# Exploring mutations in a minibinder for a nucleotide kinase

The target is a nucleotide kinase from Acholeplasmataceae.

Target sequence: MITIVTGKINEGKTTALKLMYHEDKKGDGFIAIKKMDGTNVHSFLATKLSTKEQKVLMLHKNYYSESFISTGKIGPYLINLFTLSWVEKSIEKMIKKKVEPIYLDEIGALELDGHGYDRILNKIIEANLDLIVTTRSDLLEKIKEHYNLKDVKVIEVSR

Starting binder sequence: QNDFSGESDAYLRDLIKKVEKQEFKIQQKYIKADERSKKAKKAEKKAIKKERDKLLDQFGELVDVQDDAKEELKKRSDGGDDDN

The predicted pose of the binder on its target:
């Protein structure tokens, strides 16, 4: 079964995923943790639910340093392709072990354009494993169309 | 899939540390290859792409080893979650 947690930006979608994971005590996956520097976004951290291991997926270009290894860009953000590869390989292992549900946070415009997590989402769907994702409410119908999702459970969050 | 059940904790921690060093080296090689590709002729770009793809494959294999070692250590620290 595929579940979509939807809502506006900053309205508790990631918190809802964390609560579902802790309450269900099953599955594994990745959430996105925004790191702030005052009022400015510093970075987005891909965080594995089962281990709490975090790696910087996206870093705002204003915070670039020699210790950050960038392999791509999107808007003002530098993307770590190796962090993306880490997420994909971890999920491929979850698929092989039939770990479900698989949680994957922040599905949106990148995936609609065939980038980001698009490849690994298609693999999860092809494996017929339970999947729980978050997306913005204004992208919900496009996400359903893109992945040809027919019988999805939608959970709307607010605030 | 790696079976680390027979290895000591010390071995696994050392392996994780060594793998992290190799991951970093592969990332540096990838970045340098990407920089060369930006300045290369079309035929060279194709060869450099194959080099980058190989580095990503090698990185993925190291991630698998590292994750299996971390998973084994986690099982041990959780008290083995054995059924009674």
């Amino acid at each position: 079964m595929i579940t979509i947690v939807t809502g506006k930006i900053n309205e508790g979608k990631t918190t809802a995923l964390k609560l579902m994971y802790h309450e269900d005590k099953k599955g594994d996956g990745f959430i996105a943790i925004k790191k702030m520097d005052g009022t400015n976004v510093h970075s987005f951290l891909a965080t594995k639910l089962s281990t709490k291991e975090q790696k910087v997926l996206m870093l705002h270009k204003n915070y670039y340093s020699e210790s950050f290894i960038s392999t791509g860009k999107i808007g003002p953000y530098l993307i770590n392709l190796f962090t993306l590869s880490w997420v994909e390989k971890s999920i491929e292992k979850m698929i092989k072990k039939k770990v479900e549900p698989i949680y994957l946070d922040e599905i949106g415009a990148l995936e609609l354009d065939g980038h980001g997590y698009d490849r690994i989402l298609n693999k999860i769907i092809e494996a017929n494993l339970d999947l729980i994702v978050t997306t913005r409410s204004d992208l919900l119908e496009k996400i359903k169309e893109h992945y040809n999702l027919k019988d999805v459970k939608v959970i709307e969050v607010s605030r | 899939q790696n079976d680390f059940s027979g290895e000591s904790d010390a071995y696994l921690r050392d392996l994780i540390k060594k793998v992290e060093k190799q991951e970093f080296k592969i990332q540096q090689k990838y970045i340098k290859a990407d920089e060369r590709s930006k300045k290369a002729k079309k035929a060279e770009k194709k060869a450099i792409k194959k080099e980058r793809d190989k580095l990503l494959d090698q990185f993925g294999e190291l991630v698998d080893v590292q994750d299996d070692a971390k998973e084994e250590l986690k099982k041990r620290s959780d008290g083995g979650d054995d059924d009674n």

None of these binders has been made or tested, so every structure and binding effect is a prediction.

## Val63→Phe and Lys70→Glu

Problem: The starting design is the current lead. In its second helix, Val63 packs against target Trp86 and Lys70 forms a salt bridge with target Glu53. Would Val63→Phe with Lys70→Glu be expected to mature affinity?

Solution: No, predicted affinity erodes sharply, and the variant is dropped. No reliable pose emerges. Glu70 may repel Glu53 and Phe63 may crowd Trp86, but their effects cannot be separated.

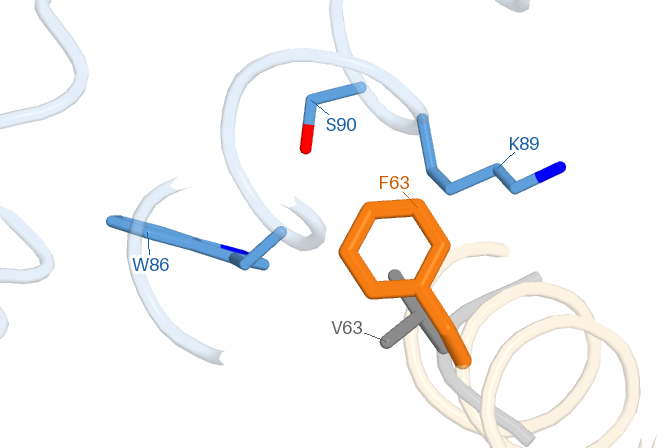
Val63→Phe overlaid on the lead's pose near target Trp86, with the old side chain gray, the new one orange and target residues blue. These views use one predicted model apiece and draw its polar contacts as dashes; only those that persist from model to model count as bonds in the text.

## Leu56→Glu

Problem: Leu56, in the binder's second helix, rests against target Leu81 and Phe82. What happens to predicted binding with Leu56→Glu?

Solution: Binding probably deteriorates greatly, so the lead stays. The model finds no convincing placement, likely because burying a carboxylate against two hydrophobic side chains costs it water without supplying a partner.

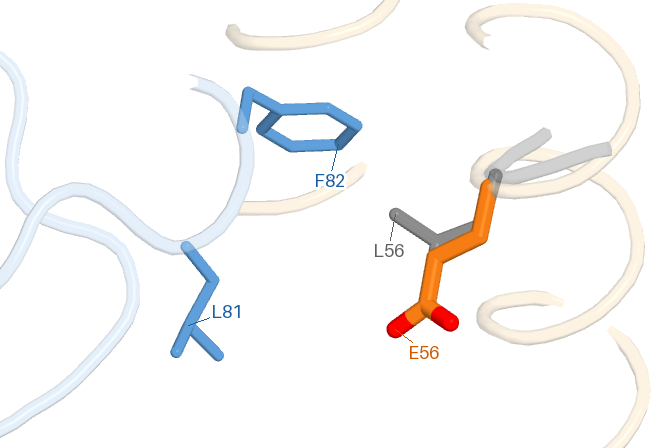
Leu56→Glu beside target Leu81 and Phe82.

## Asp64→Glu

Problem: The binder's Asp64 makes a backbone hydrogen bond with target Lys93. Does Asp64→Glu disrupt the modelled association?

Solution: No, association looks essentially unaffected, and the mutation is not kept. Glu64 has no consistent contact, but binder Glu71 gains a salt bridge to Lys93, which may compensate.

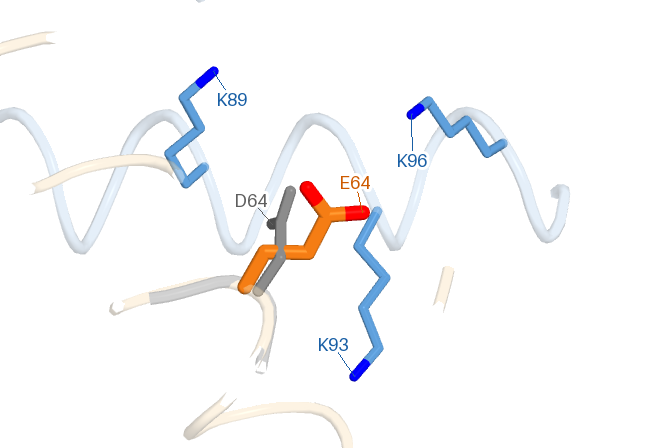
Asp64→Glu near target Lys89, Lys93 and Lys96.

## Tyr30→Ala

Problem: Tyr30, in the binder's first helix, lies against target Thr71 and Phe82. Assess whether Tyr30→Ala is likely to gain or lose affinity.

Solution: It is predicted to lose affinity and is set aside. Ala30 still touches Phe82 but cannot reach Thr71. A methyl group presumably covers too little of the surface the ring occupied.

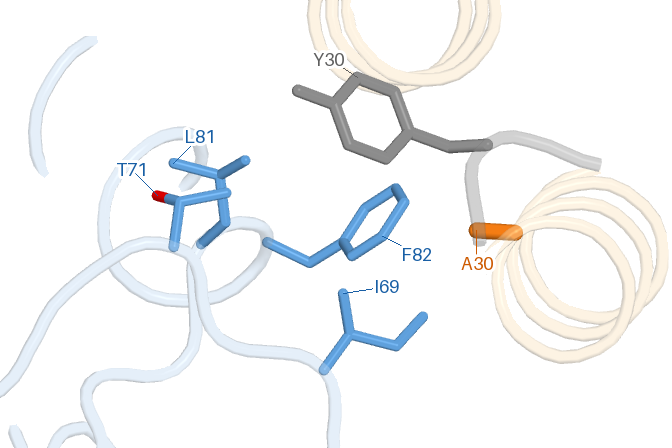
Tyr30→Ala with target Thr71 and Phe82.

## Asp68→Trp

Problem: The binder's Asp68 forms a salt bridge with target Lys93. Tell me whether Asp68→Trp gains or loses predicted affinity.

Solution: It loses affinity in the model, leaving the lead unchanged. With no dependable pose, the reason is tentative: a bulky, uncharged ring may suit this lysine-rich edge poorly.

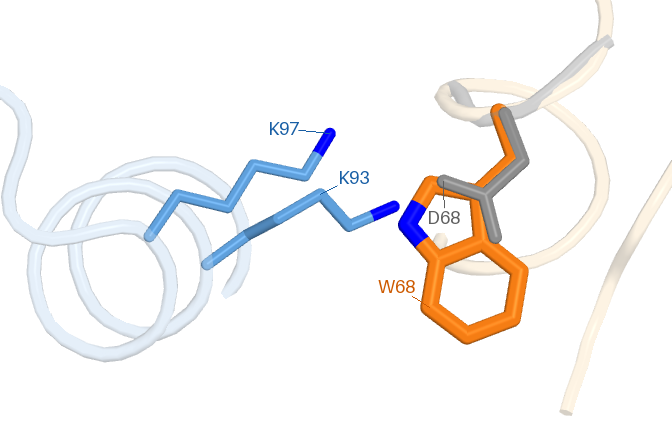
Asp68→Trp overlaid on the lead's pose near target Lys93 and Lys97.

## Gln27→Glu

Problem: Gln27, in the binder's first helix, packs against target Phe82. Would Gln27→Glu likely compromise the binder's hold?

Solution: Yes, the predicted hold weakens, and Gln27 stays. Glu27 still meets Phe82, so the contacts alone do not explain the loss. The two side chains are similar in shape, which points to charge being unwelcome beside this ring.

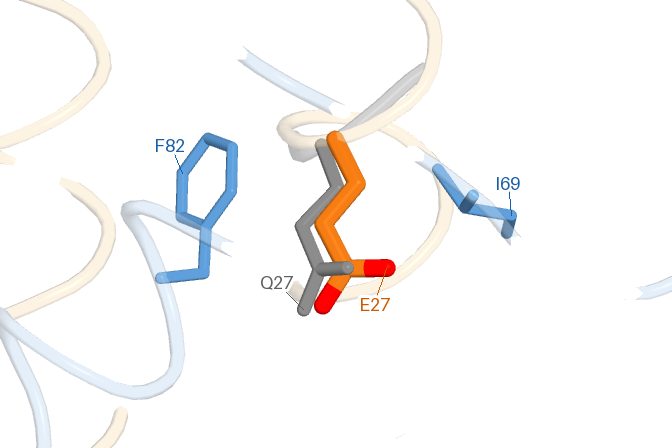
Gln27→Glu near target Ile69 and Phe82.

## Val63→Gln and Asp67→Glu

Problem: Binder Val63 touches target Trp86, while binder Asp67 hydrogen-bonds to target Ser90 and sits near the like-charged Glu53. Would Val63→Gln with Asp67→Glu be expected to mature affinity?

Solution: No, computed affinity erodes, and both are discarded. The pose is uncertain. A polar amide may pack poorly on Trp86, or the longer acid may misplace the hydrogen bond.

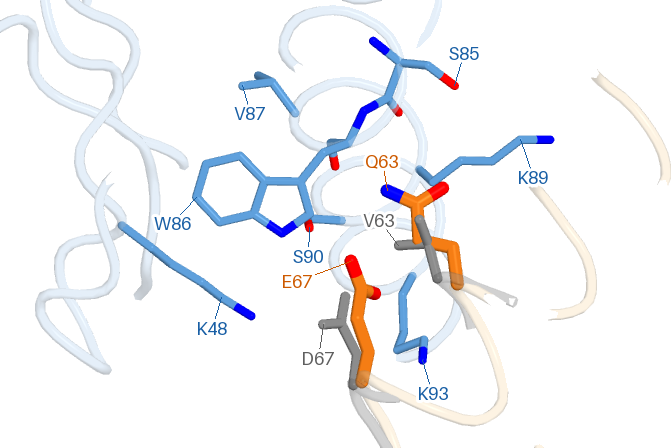
Val63→Gln and Asp67→Glu overlaid on the lead's pose near target Trp86 and Ser90.

## Gln1→Leu

Problem: Gln1, in the binder's N-terminal loop, only grazes target Lys93, Lys96 and Lys97. What happens to predicted binding with Gln1→Leu?

Solution: Binding probably stays level, so the lead stands. Leu1 settles against Lys93 and Lys97, but contacts from a presumably mobile terminus may be worth little.

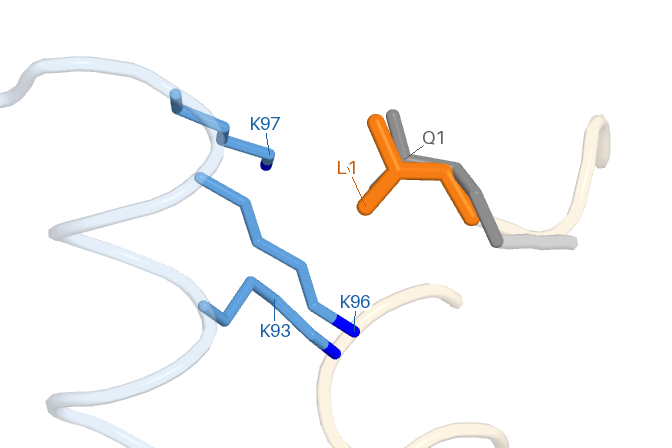
Gln1→Leu beside target Lys93, Lys96 and Lys97.

## Gln28→Phe and Val63→Ile

Problem: Binder Gln28 brushes target Ile69, and binder Val63 rests on target Trp86. Does Gln28→Phe with Val63→Ile disrupt the modelled association?

Solution: Yes, predicted association suffers, and neither is kept. Ile63 touches both Trp86 and Lys89, but Phe28 finds no lasting partner and binder Tyr30 loses target Thr71. Either mutation could be unsettling the fit.

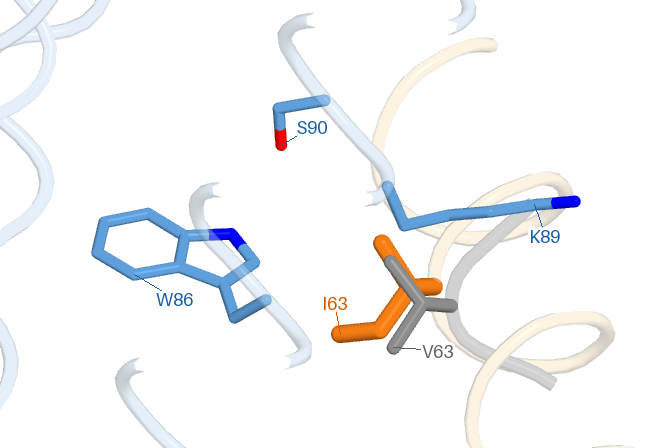
Val63→Ile with target Trp86, Lys89 and Ser90.

## Lys70→Phe

Problem: The binder's Lys70 pairs with Glu53 on a target strand. Assess whether Lys70→Phe is likely to gain or lose affinity.

Solution: It is predicted to gain affinity and becomes the current lead. Phe70 packs against Thr51 and Glu53, and a ring covering this surface may be worth more than an exposed salt bridge.

Changes elsewhere may contribute. Binder Glu23 and Asp64 gain salt bridges to target Lys55 and Lys89, respectively, and binder Gln27 hydrogen-bonds to target Asn80. Meanwhile, binder Asp64 and Asp68 release target Lys93, and binder Phe59 leaves target Ser85.

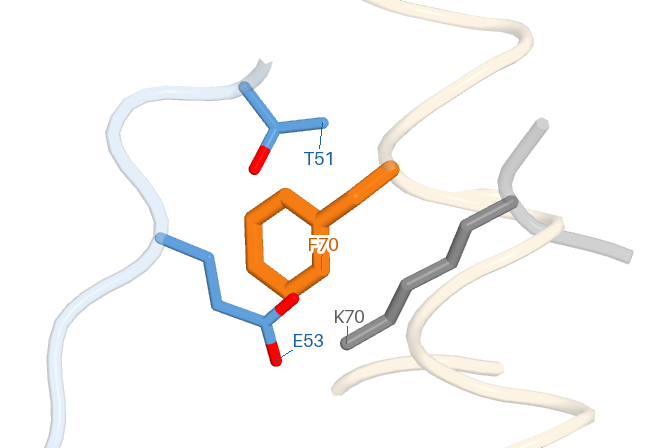
Lys70→Phe beside target Thr51 and Glu53.

## Ile26→Val and Phe70→His

Problem: Binder Ile26 has no regular target contact, while binder Phe70 covers target Thr51 and Glu53. Tell me whether Ile26→Val with Phe70→His gains or loses predicted affinity.

Solution: Neither; computed affinity is about unchanged, and the lead remains. Val26 also makes no regular contact, and His70 covers the same two residues. Either flat ring may serve, although histidine is not tried alone.

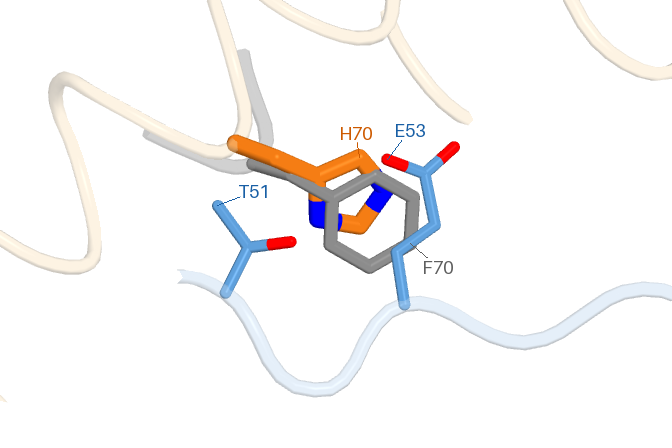
Phe70→His beside target Thr51 and Glu53.

## Gln1→Glu

Problem: In the current lead, Gln1 has no stable contact with the target. Would Gln1→Glu likely compromise the binder's hold?

Solution: Unlikely; the predicted hold stays about the same, and Gln1 remains. Glu1 pairs with target Lys97, and binder Asp68 regains target Lys93. Such exposed salt bridges compete with water and may add little.

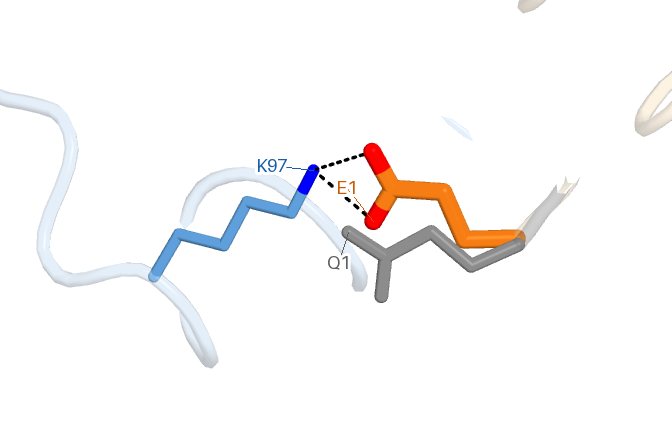
Gln1→Glu near target Lys97.

## Gln27→Glu in the Phe70 background

Problem: Binder Gln27 now packs against target Ile69 and Phe82 and hydrogen-bonds to Asn80. Would Gln27→Glu be expected to mature affinity here?

Solution: No, modelled affinity erodes, and the variant is dropped. Glu27 keeps only Phe82, and binder Phe24 loses target Ile69, although Tyr30 and Ile31 pick up contacts. Losses in both backgrounds suggest this partly hydrophobic site prefers a neutral amide to an acid.

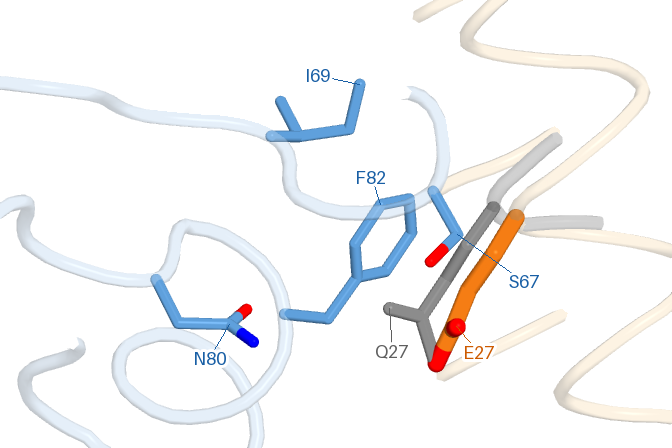
Gln27→Glu among target Ile69, Asn80 and Phe82.

## Asp81→Trp

Problem: Asp81, in the binder's C-terminal loop, makes no persistent target contact. What happens to predicted binding with Asp81→Trp?

Solution: Binding probably stays level, and the mutation is left out. Trp81 merely skims target Lys52. The pose shifts, with binder Tyr30 and Ile31 gaining contacts as Phe24 and Gln27 lose some, apparently an even trade.

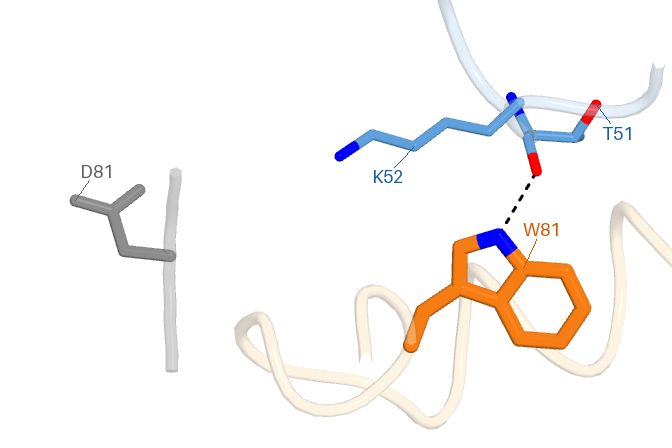
Asp81→Trp near target Thr51 and Lys52, with the old binder overlaid on the new pose.

## Leu56→Met

Problem: In the current lead, Leu56 packs only against target Phe82. Does Leu56→Met disrupt the modelled association?

Solution: No, predicted association is promoted, and this variant becomes the current lead. Met56 reaches both Leu81 and Phe82. Its longer, flexible side chain probably fits the patch better while remaining hydrophobic, unlike the glutamate tried earlier.

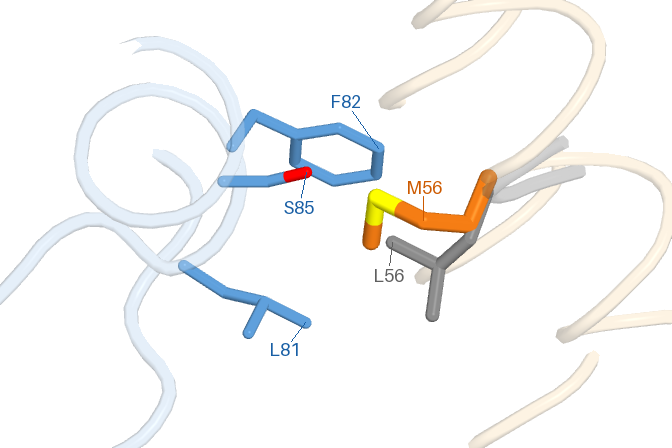
Leu56→Met beside target Leu81, Phe82 and Ser85.

## Gln66→Ser

Problem: Gln66, in the binder's second helix, hydrogen-bonds to target Lys55. Assess whether Gln66→Ser is likely to gain or lose affinity.

Solution: It is predicted to lose affinity, so Gln66 stays. Ser66 makes only a glancing contact with target Glu53, and some first-helix contacts rearrange. Serine is polar but probably too short to reach Lys55.

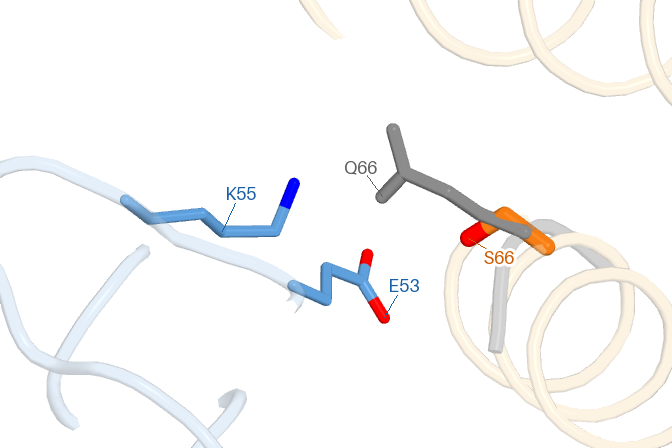
Gln66→Ser near target Glu53 and Lys55.

## Ile31→Ala and Phe59→Trp

Problem: Binder Ile31 lies against target Ile69, and binder Phe59 against target Phe82. Tell me whether Ile31→Ala with Phe59→Trp gains or loses predicted affinity.

Solution: It gains affinity in the model and becomes the current lead. Trp59 spans Phe82, Ser85 and Trp86, while Ala31 has no steady contact and binder Glu71 leaves target Thr51. The larger ring plausibly covers more of the target helix, but the gain belongs to the pair, since neither mutation is tried alone.

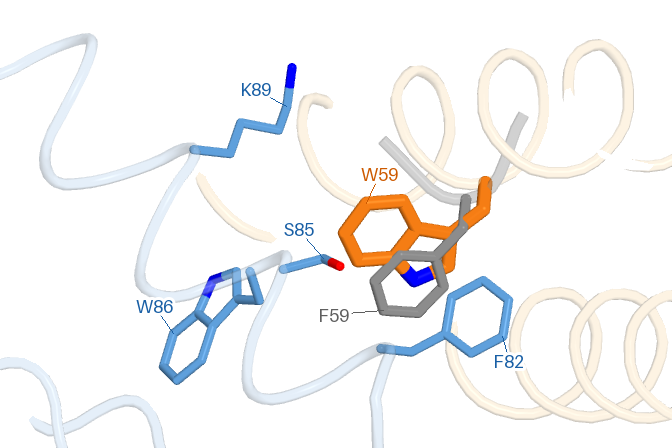
Phe59→Trp with target Phe82, Ser85 and Trp86.

## Lys74→Arg

Problem: Binder Lys74 packs against target Ser50 and Thr51, near the like-charged Lys52. Would Lys74→Arg likely compromise the binder's hold?

Solution: Unlikely; the modelled hold barely changes, and Lys74 is retained. Arg74 packs against Thr51 and Lys52 but remains positive, so any repulsion presumably persists.

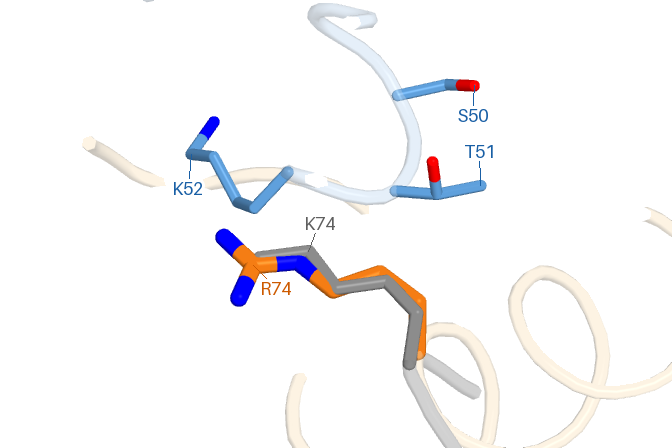
Lys74→Arg beside target Ser50, Thr51 and Lys52.

## The final design

The best design carries Ile31→Ala, Leu56→Met, Phe59→Trp and Lys70→Phe. It has a confidently modelled interface and is predicted to bind far better than the starting design.

Final binder sequence: QNDFSGESDAYLRDLIKKVEKQEFKIQQKYAKADERSKKAKKAEKKAIKKERDKLMDQWGELVDVQDDAFEELKKRSDGGDDDN

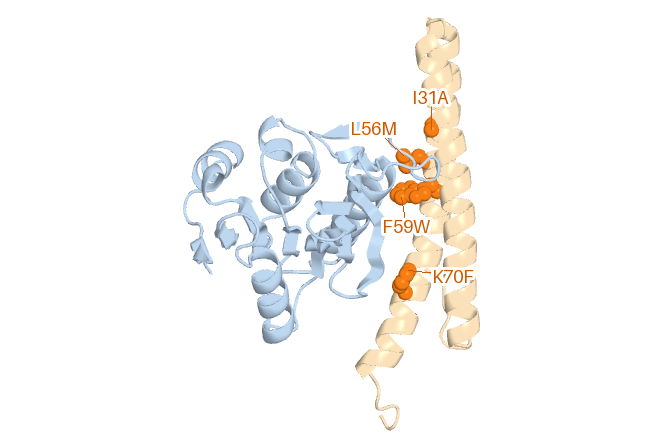
The final complex, with the target pale blue, the binder pale orange and side chains that differ from the start as orange spheres.

## What this target wants from a binder

The predictions favor covering target Phe82 and Trp86 with uncharged side chains. Binder Gln27, Tyr30, Met56 and Trp59 surround Phe82, while Trp59 and Val63 meet Trp86. That suggests a neutral amide at 27, large aromatics at 30 and 59, and a flexible hydrophobic residue at 56. Valine remains the safest choice at 63, though its replacements are only tried alongside other mutations.

Along the target strand, the predictions favor a ring at binder position 70 against Glu53 and a polar side chain at 66 long enough to reach Lys55. Binder acids complete the rim: Glu23 pairs with target Lys55, Asp64 with Lys89 and Lys93, and Glu71 with Lys48, while Asp67 hydrogen-bonds to Trp86.

The predictions argue against acids at binder positions 27 and 56, shortening Tyr30 or Gln66, and tryptophan at 68. Extra contacts from the terminal loops bring no clear predicted benefit.